User: A binder for this target has a mixed surface to satisfy: acidic side chains on helices, greasy patches between them, and a strand whose backbone is open to hydrogen bonding. Charge, shape and polarity all have to suit their own spots. The target is a metallopeptidase family protein from Clostridia, and the binder is an antibody Fv with a heavy chain (HC) and a light chain (LC).
Target sequence: MSVISIERFGDILDELAQELPGEFYDELNLGVCLEPSPKLHPQARGNDLYILGEYSCSSMGRGVVIYYGSFERLFGDLSEDGLKDEIRKTLRHEFRHHMEGRAGERGLEIEDENNLKGYLNS
Starting Fv, HC and LC: VH: DVQLVESGGGLVQPGGSRKLSCAASGFTFSKDKMHWVRQAPEMGLEWVAYIIGSGYVIYYGDTVKGRFTISRDNPKNTLFLQMTSLRSEDTAMYYCARASIDKDKGYELDFYWGQGTSVTVSS VL: NIMLTQSPSSLAVSAGERVTMSCKSTQSLFDAYYNLNLLAWYQQKPGQSPKLLIYWASNRASGVPDRFTGSGSGTDFTLTINSVQPEDLAVYYCHQLSYPETFGGGTKLEIK

This is the structural model for those sequences.
């Protein structure tokens, strides 16, 4: 199986973004941004902890970033359907950050911190 | 007939903000990918940003990430570029451009450019 | 980022002559899923916005005269004007449409 192109990845991401109810995009003025480069987690000990997506909230607004390069590095051997499932999970995880951020909740941030601690202590 | 009319350009101080608009007509705006591309005086073309038809997925060039925001209002057939933290190197003619891909005709591409609106960043 | 190098940067020819200009990319522009080279050519006449000439390396856009021919694949692409006309005075740009999108530096064509 060849690695899916960023162009096809983008088309899949567009389809998945349209699965979400329109109200999920309220206050998401920066939208879903696709990045071609991978993003290695700053605390990675090797090429084994990549950031697939991020939710950001800044003075410019709120947005979701999806890192194509990270998917290429971690999931380059998956079928297109398998990759689509991973993209869907990542996208929905970041939108949950958006929903919690709007409501002032920190549940997913705490979960992400705990997962990182597990990685570092393994 | 396709028309793209950019507006909102002008003179702005470094560090300032400016919002560009592009009014579209003559096609189904909500189906087409839209671009901002700029051309500095006596220079070549630089892709700035692009947004898919739905408006949900967005792509930025490296030089503008974190400073510029592309958006669209599909009911009003209008594309926007919100610019902040402007620098002298942002001085350019800004074009909006429509990309239409017909997958039933072998992915036939139509890529149509507006006339542009000029932004000058100067003290 | 994929870089596009256009050559020559400029040239001057007489009307009726054949012109060839090059666009080379640092990576292959072939997309195997779509079976397409993600490259377009534009013409920008003095004082005007760019106009699409060639899409996917070799397909003429609607209304473009037959004298314009695109060819090449992968990393090496060519725009040919078989019999240059006075109205072909312009800068010609190649554009790769993978992310992030980039343009070549342009080839300026002058008519003697």
């Amino acid at each position: 199986m060849s690695v899916i192109s960023i162009e096809r990845f983008g088309d899949i991401l567009d389809e998945l973004a349209q699965e979400l109810p329109g109200e999920f995009y309220d206050e998401l003025n920066l939208g879903v941004c696709l990045e071609p480069s991978p993003k290695l987690h700053p605390q990675a000990r090797g090429n084994d902890l990549y950031i697939l997506g991020e939710y950001s909230c800044s003075s410019m607004g709120r947005g979701v970033v999806i890192y194509y390069g990270s998917f290429e590095r971690l999931f380059g051997d998956l079928s297109e359907d398998g990759l689509k499932d991973e993209i869907r999970k990542t996208l929905r995880h970041e939108f949950r950050h958006h929903m919690e951020g709007r409501a002032g909740e920190r549940g997913l941030e705490i979960e992400d911190e705990n997962n990182l601690k597990g990685y570092l202590n393994s | 007939d396709v028309q793209l009319v950019e507006s909102g350009g002008g003179l702005v101080q470094p560090g300032g903000s400016r919002k560009l608009s592009c009014a579209a007509s003559g096609f189904t705006f909500s189906k087409d990918k839209m671009h901002w591309v700029r051309q500095a005086p006596e220079m070549g073309l630089e892709w700035v940003a692009y947004i898919i038809g739905s408006g949900y997925v967005i792509y930025y060039g490296d030089t503008v990430k974190g400073r510029f925001t592309i958006s669209r209002d599909n009911p009003k057939n209008t594309l926007f570029l919100q610019m902040t933290s402007l620098r002298s190197e942002d001085t350019a003619m800004y074009y909006c451009a429509r990309a239409s891909i017909d997958k039933d005709k072998g992915y036939e591409l139509d890529f149509y450019w507006g006339q542009g609106t000029s932004v000058t960043v100067s003290s | 980022n994929i870089m596009l190098t256009q050559s020559p940067s400029s040239l001057a020819v007489s009307a009726g002559e054949r012109v060839t200009m090059s666009c080379k990319s640092t990576q292959s522009l072939f997309d195997a899923y779509y079976n397409l080279n993600l490259l377009a050519w534009y013409q920008q006449k003095p004082g005007q916005s760019p106009k699409l000439l060639i899409y996917w390396a070799s397909n003429r856009a609607s209304g473009v005269p037959d004298r314009f021919t695109g060819s090449g694949s992968g990393t090496d692409f060519t725009l040919t004007i078989n019999s240059v006309q006075p109205e072909d005075l312009a800068v010609y740009y190649c554009h790769q449409l993978s992310y992030p999108e980039t343009f070549g530096g342009g080839t300026k064509l002058e008519i003697k």
How should I read what follows?

Expert: Every structure and every verdict on binding here comes from computation; nothing has been measured. Residues are numbered sequentially along each chain shown, not by an antibody scheme. Each step is compared with the parent sequence, meaning the best design so far, which changes only when a step ranks higher.

User: Step 1 is in CDR-H2: HC isoleucine 52 to lysine. What happens?

Expert: Predicted affinity rises, and the mutation is carried forward. In the parent sequence, Ile52 rests against the target's Asp14. Lys52 keeps that contact and adds a salt bridge with the target's Asp11. The likely reason is charge: a positive side chain suits a pair of acids better than a greasy one does.

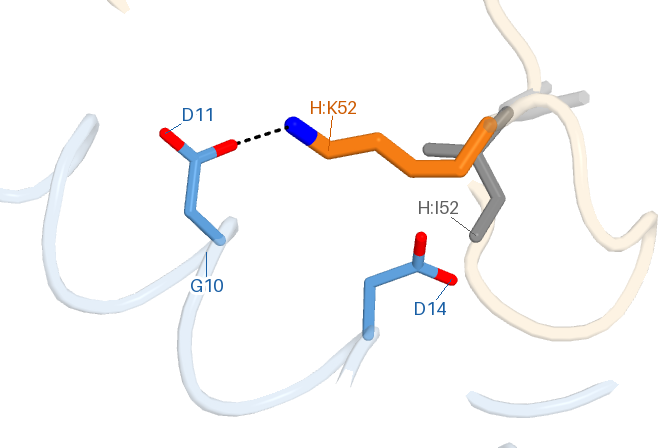
HC isoleucine 52 (gray) to lysine (orange), with the target's Gly10, Asp11 and Asp14 in blue. Throughout, dashed lines are the polar contacts of just the one model drawn; the text follows the consensus of the predictions, so the two can differ.

User: Step 2 moves to CDR-L1: LC tyrosine 33 to phenylalanine, which removes only a hydroxyl. What does that do?

Expert: It is predicted to be neutral, so the parent sequence stays. Tyr33 lies against the target's Arg8 and hydrogen-bonds to it. Phe33 keeps the stacking contact and loses the hydrogen bond. That bond presumably adds little here.

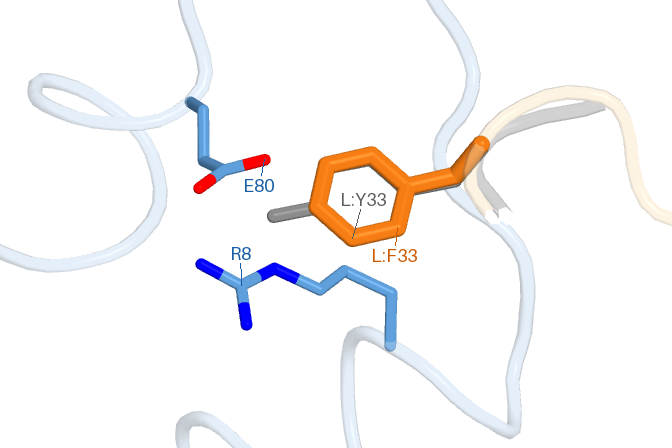
LC tyrosine 33 to phenylalanine, shown with the target's Arg8 and Glu80.

User: Step 3 is in CDR-L3: LC tyrosine 99 to arginine. Does a positive charge help there?

Expert: Predicted affinity barely moves, and the mutation is not kept. Tyr99 touches the target's Ile6 and Pro36, its backbone hydrogen-bonds to Glu7, and its side chain hydrogen-bonds to the backbone of Leu34. Arg99 still touches Ile6 but exchanges the rest for a salt bridge with Glu7. One plausible reading is that the new charge pairing roughly pays for what is lost.

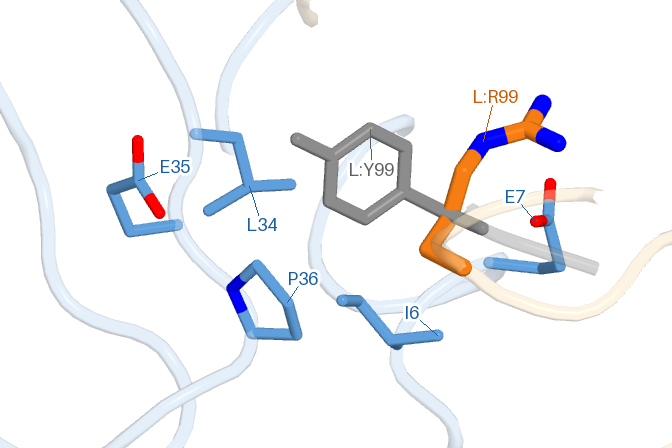
LC tyrosine 99 to arginine, shown with the target's Ile6, Glu7, Leu34, Glu35 and Pro36.

User: Step 4 returns to CDR-H2: HC tyrosine 56 to glutamine. How does it fare?

Expert: It ranks lower in the predictions, so the parent sequence stands. Tyr56 covers the target's Ala17, Gln18 and Tyr25, while its backbone pairs with that of Val32. Gln56 keeps the backbone pairing and the contact with Tyr25, but loses Ala17 and Gln18; Lys52 nearby picks up a contact with Gly10. Probably the smaller, more polar side chain covers this patch less well.

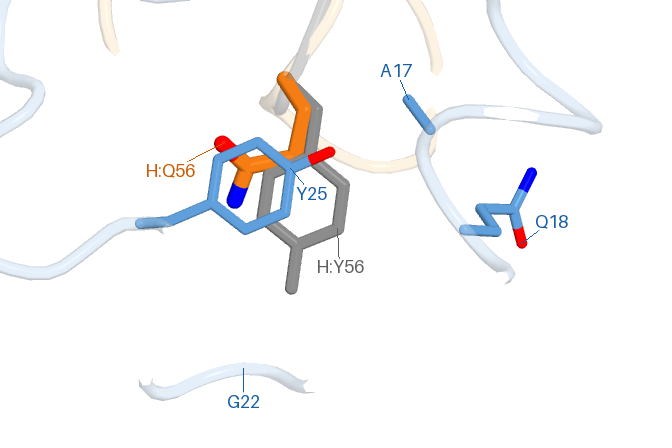
HC tyrosine 56 to glutamine, shown with the target's Ala17, Gln18, Gly22 and Tyr25.

User: Step 5 goes back to LC tyrosine 33, this time to threonine. Does losing the whole ring matter?

Expert: Apparently not: the mutation is predicted to be neutral, and it is not carried forward. Thr33 still touches the target's Arg8. It gives up the tyrosine's hydrogen bond there and makes others to the backbone of Val3 and Ser5. With phenylalanine also neutral, the position seems tolerant, needing neither the ring nor the hydroxyl.

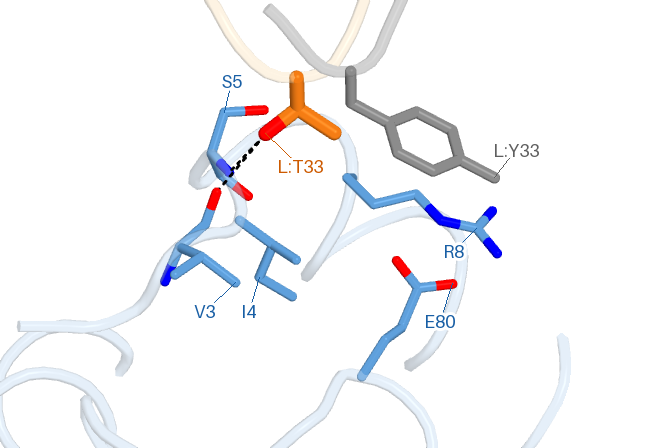
LC tyrosine 33 to threonine, shown with the target's Val3, Ile4, Ser5, Arg8 and Glu80.

User: Step 6 is HC isoleucine 58 to phenylalanine, in the part of CDR-H2 that runs beside the target's strand. What is the effect?

Expert: The prediction is deleterious, and the parent sequence stays. Ile58 makes backbone hydrogen bonds with both Val32 and Leu34 of the target and touches Cys33. Phe58 keeps only the Val32 pairing, loses Cys33, and leans on Gly31 instead. The bulky ring may not fit while the backbone stays fully paired, though that is an inference.

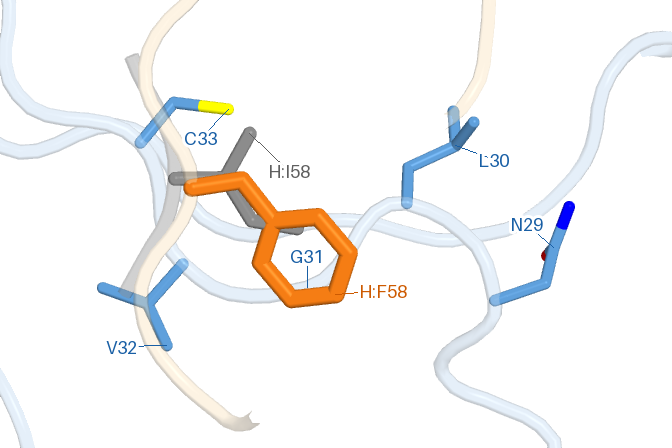
HC isoleucine 58 to phenylalanine, shown with the target's Asn29, Leu30, Gly31, Val32 and Cys33.

User: Step 7 is HC serine 54 to isoleucine, again in CDR-H2. What changes?

Expert: Predicted affinity falls sharply, and the mutation is dropped. Ser54 hydrogen-bonds to the target's Asp14 and sits against Gln18. Ile54 keeps the Gln18 contact but has no polar group to offer Asp14. Losing that hydrogen bond next to an acid is the likely cost.

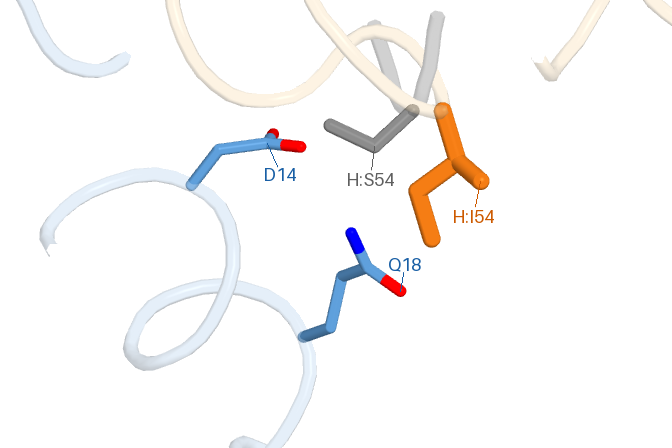
HC serine 54 to isoleucine, shown with the target's Asp14 and Gln18.

User: Step 8 is HC tyrosine 56 to glycine. What if the side chain goes altogether?

Expert: This is strongly deleterious by prediction, and the parent sequence remains. Tyr56 covers Ala17, Gln18 and Tyr25 of the target and pairs with the backbone of Val32. For Gly56 the model gives no reliable placement, so no new contacts can be read. Still, glycine has no side chain to cover the patch, which fits the smaller loss seen with glutamine.

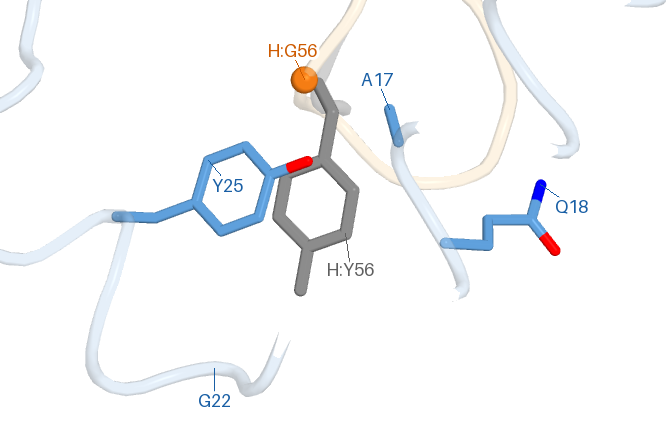
HC tyrosine 56 to glycine, shown with the target's Ala17, Gln18, Gly22 and Tyr25.

User: Step 9 is LC leucine 38 to lysine, in CDR-L1 near the target's Glu7. Does the charge logic of step 1 carry over?

Expert: No; the mutation ranks lower in the predictions and is not kept. Leu38 has only a marginal contact with Glu7, whereas Lys38 lies against it and forms a salt bridge. On paper that is an improvement, so the contacts do not explain the result. A new salt bridge is no guarantee of a better predicted binder.

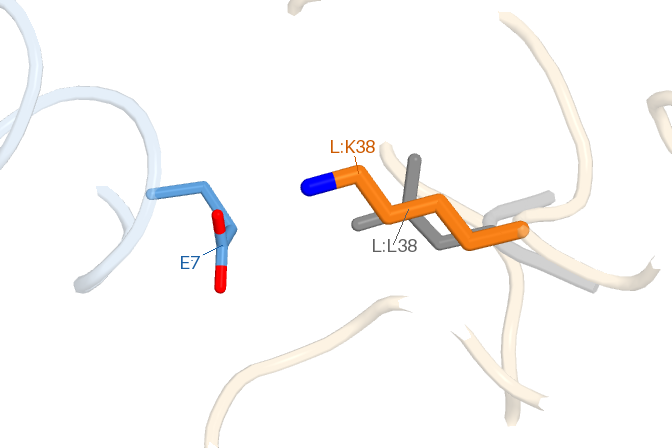
LC leucine 38 to lysine, shown with the target's Glu7.

User: Step 10 is HC tyrosine 56 to leucine. How does a greasy side chain without a ring compare?

Expert: It is predicted to be beneficial, and Leu56 joins Lys52 in the parent sequence. The listed contacts are the same before and after: Ala17, Gln18 and Tyr25 of the target, plus the backbone pairing with Val32. They therefore do not account for the gain. A nonpolar side chain is at least a sensible match for Ala17 and the ring of Tyr25.

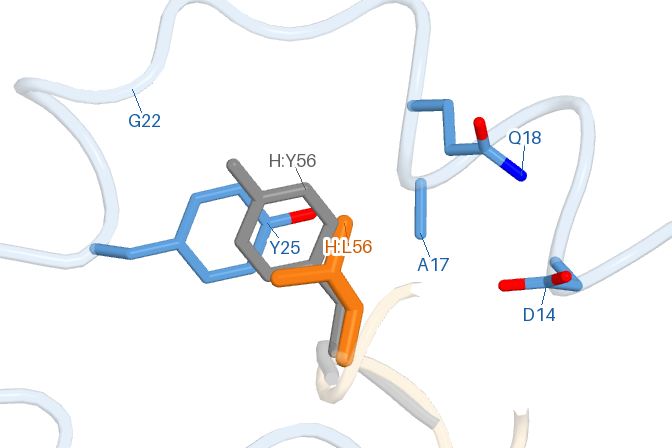
HC tyrosine 56 to leucine, shown with the target's Asp14, Ala17, Gln18, Gly22 and Tyr25.

User: Step 11 combines three CDR-H2 mutations: HC serine 54 to arginine, leucine 56 to glycine, and isoleucine 58 to valine. What is the combined result?

Expert: Predicted affinity drops by a large margin, and all three are discarded. Arg54 still touches the target's Gln18 but loses serine's hydrogen bond to Asp14. Gly56 gives up Ala17, Gln18, Tyr25 and the Val32 backbone pairing, keeping only a faint contact with Gly31 and Val32. Val58 retains both strand hydrogen bonds and adds Cys33. Small gains appear elsewhere, from HC Val57 to Val32 and from LC Tyr99 to Leu34. The blame cannot be divided, though glycine 56 is a reasonable suspect, having fared badly alone in step 8.

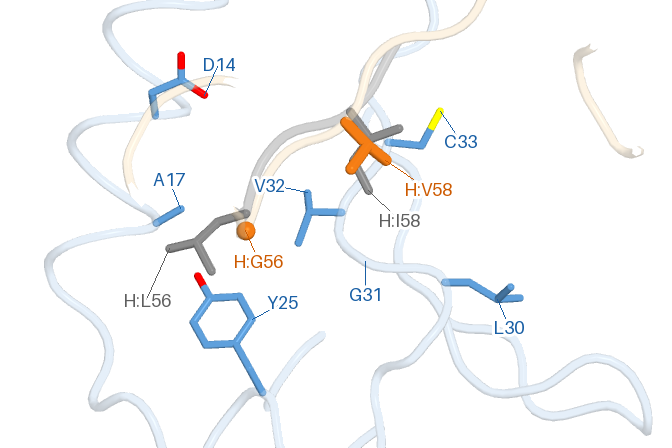
HC leucine 56 to glycine and isoleucine 58 to valine, shown with the target's Asp14, Ala17, Tyr25, Leu30, Gly31, Val32 and Cys33.

User: Step 12 is LC aspartate 31 to glycine, in CDR-L1. Is that aspartate needed?

Expert: The predictions say it is dispensable: the ranking is about the same, and the parent sequence stays. Asp31 hydrogen-bonds to the target's Ser5, and Gly31 makes no lasting contact. Two neighboring hydrogen bonds also vanish, from LC Tyr34 to Asp11 and from the LC Tyr99 backbone to Glu7. Such losses would suggest a penalty, so the contacts do not explain the neutral outcome.

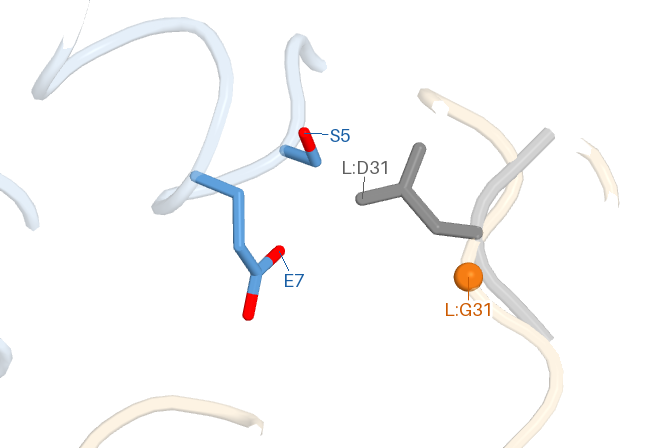
LC aspartate 31 to glycine, shown with the target's Ser5 and Glu7.

User: Step 13 is LC proline 100 to tyrosine, in CDR-L3. Does a larger side chain help?

Expert: It ranks lower in the predictions and goes no further. Both Pro100 and Tyr100 touch the target's Pro36, so the local contact survives. The losses lie on the other chain: HC Ile58 no longer pairs with the backbone of Leu34, and HC Tyr60 leaves Cys33. Perhaps the added bulk disturbs how the two chains sit together on the target.

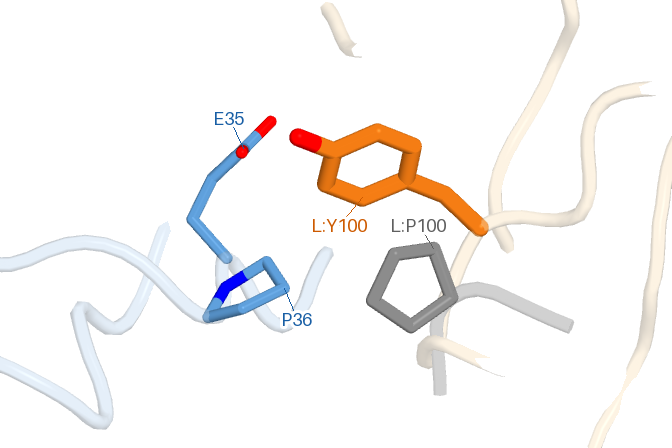
LC proline 100 to tyrosine, shown with the target's Glu35 and Pro36.

User: Step 14 changes three LC residues: tyrosine 34 to aspartate, serine 98 to tryptophan, and tyrosine 99 to phenylalanine. How does the set do?

Expert: The set is predicted to be strongly deleterious, and none of it is kept. In the parent sequence, Tyr34 touches the target's Glu7 and hydrogen-bonds to Asp11. Ser98 only grazes Ile6 and Glu7. Tyr99 touches Ile6, Glu35 and Pro36, with hydrogen bonds to Glu7 and the Leu34 backbone. No dependable arrangement emerges for the mutant, so the damage cannot be assigned. An aspartate facing Glu7 and Asp11 would be expected to meet charge repulsion, but nothing here isolates it.

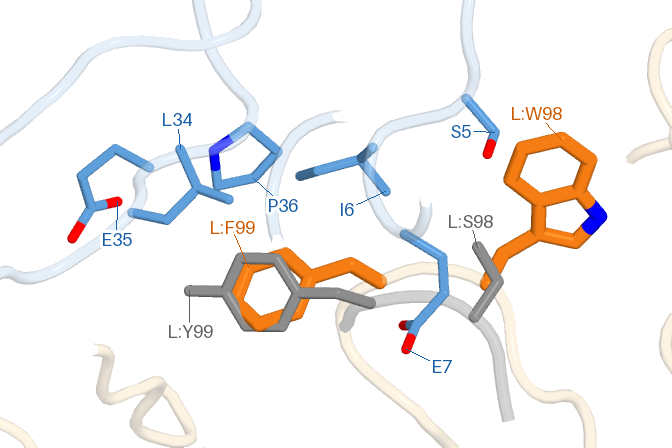
LC serine 98 to tryptophan and tyrosine 99 to phenylalanine, shown with the target's Ser5, Ile6, Glu7, Leu34, Glu35 and Pro36.

User: Step 15 spans both chains: HC serine 54 to asparagine, LC tyrosine 33 to histidine, and LC tyrosine 34 to phenylalanine. What happens?

Expert: Predicted affinity falls steeply, so the parent sequence stays. Before the change, HC Ser54 hydrogen-bonds to the target's Asp14 and touches Gln18, LC Tyr33 lies against Arg8, and LC Tyr34 touches Glu7 and hydrogen-bonds to Asp11. Afterward the model offers no trustworthy placement for any of the three. Position 33 tolerates other changes alone, which hints at the other two, but no single mutation can be singled out.

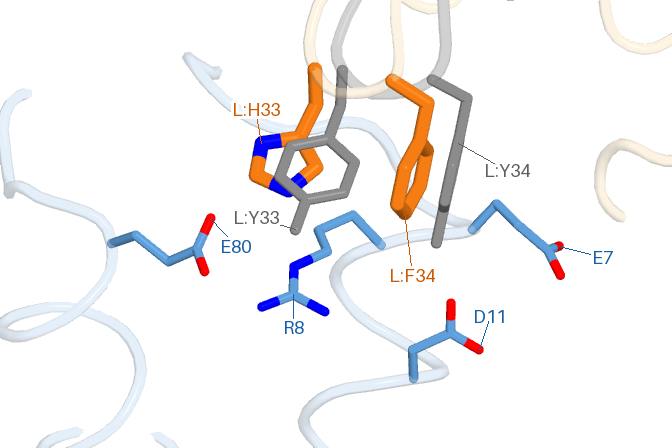
LC tyrosine 33 to histidine and tyrosine 34 to phenylalanine, shown with the target's Glu7, Arg8, Asp11 and Glu80.

User: Step 16 is LC phenylalanine 30 to leucine, in CDR-L1. Does it matter to the target?

Expert: Hardly: it is predicted to be neutral and is not carried forward. Neither side chain has a steady contact with the target. Around it, LC Leu38 gains contact with Glu7, while LC Asp31 comes close to that same acid, an unfavorable pairing of like charges. The absence of direct contact probably explains the small effect.

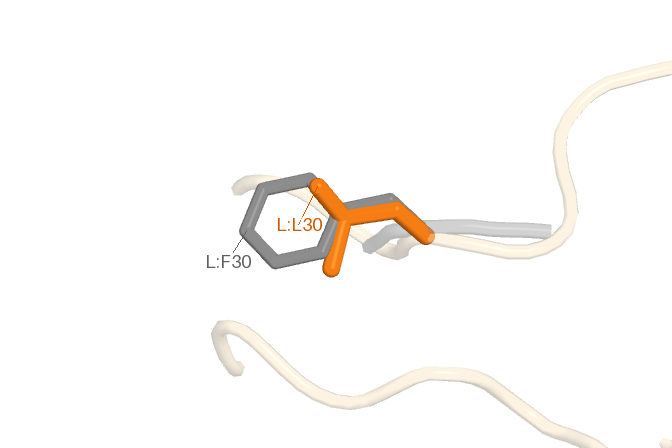
LC phenylalanine 30 to leucine, with no target residue close enough to be drawn.

User: Step 17 combines HC valine 57 to threonine, HC isoleucine 58 to methionine, and LC alanine 32 to serine. What is the verdict?

Expert: The trio ranks higher in the predictions, and all three enter the parent sequence. Thr57 keeps valine's contacts with the target's Leu13 and Asp14, touches Val32, and adds a hydrogen bond to Asp14. Met58 holds both backbone pairings, with Val32 and Leu34, and reaches Leu30 and Gly31. LC residue 32 touches nothing on the target before or after. Elsewhere, HC Tyr59 gains a hydrogen bond to the backbone of Gly10, and LC Tyr99 touches Leu34. The two HC mutations look like the likelier contributors, but they are never tested apart.

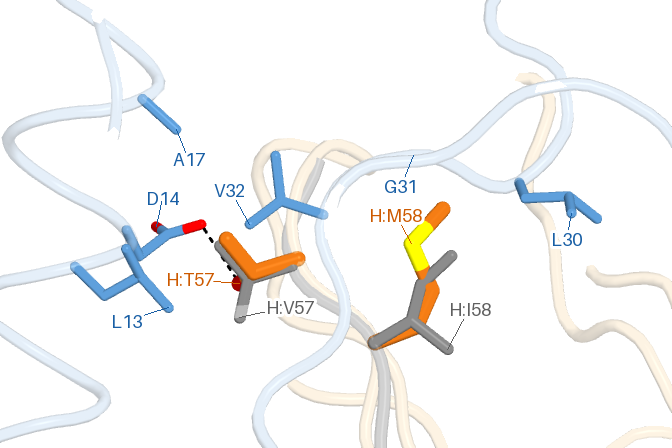
HC valine 57 to threonine and isoleucine 58 to methionine, shown with the target's Leu13, Asp14, Ala17, Leu30, Gly31 and Val32.

User: Which sequence is the best overall?

Expert: The parent sequence after step 17. It carries HC Lys52, Leu56, Thr57 and Met58 and LC Ser32, and it ranks far higher than the starting design in the predictions.
Final Fv, HC and LC: VH: DVQLVESGGGLVQPGGSRKLSCAASGFTFSKDKMHWVRQAPEMGLEWVAYIKGSGLTMYYGDTVKGRFTISRDNPKNTLFLQMTSLRSEDTAMYYCARASIDKDKGYELDFYWGQGTSVTVSS VL: NIMLTQSPSSLAVSAGERVTMSCKSTQSLFDSYYNLNLLAWYQQKPGQSPKLLIYWASNRASGVPDRFTGSGSGTDFTLTINSVQPEDLAVYYCHQLSYPETFGGGTKLEIK

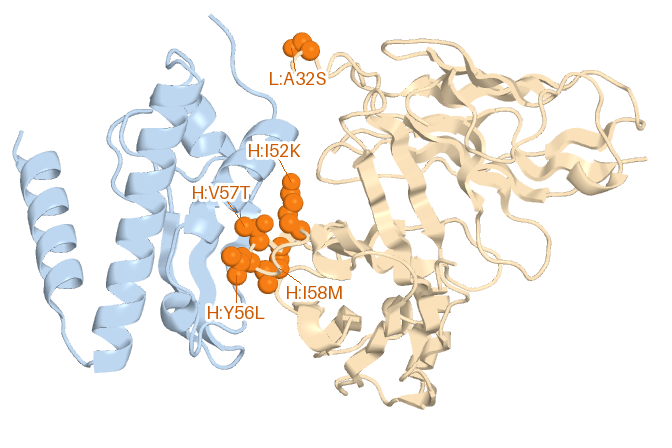
The whole final complex, with the target in pale blue, the binder in pale orange, and the side chains that differ from the start as orange spheres.

User: So what does this target want from a binder?

Expert: Mostly a well-matched CDR-H2. At HC 52, the predictions favor lysine, facing Asp11 and Asp14. At HC 54, they favor a small polar residue that can hydrogen-bond to Asp14: serine outranks isoleucine by a wide margin, while arginine and asparagine appear only in losing combinations. At HC 56, they favor a side chain that covers Ala17, Gln18 and Tyr25, with leucine above tyrosine, glutamine below it, and glycine to be avoided.

At HC 57 and 58, threonine and methionine look favorable as part of a set. What matters at 58 seems to be keeping the backbone paired with Val32 and Leu34, and phenylalanine is best avoided there. HC Lys65, which forms a salt bridge with Glu35, is never varied, so leaving it alone is the cautious choice.

The light chain is more forgiving in places. Single changes at 30, 31, 33 and 99 are predicted to be neutral. Lysine at 38 and tyrosine at 100 are disfavored, and LC Tyr34 changes only within sets that fail badly, so its own role stays open. The broader lesson is to match charge where it pays, as at HC 52, without assuming that every new salt bridge helps.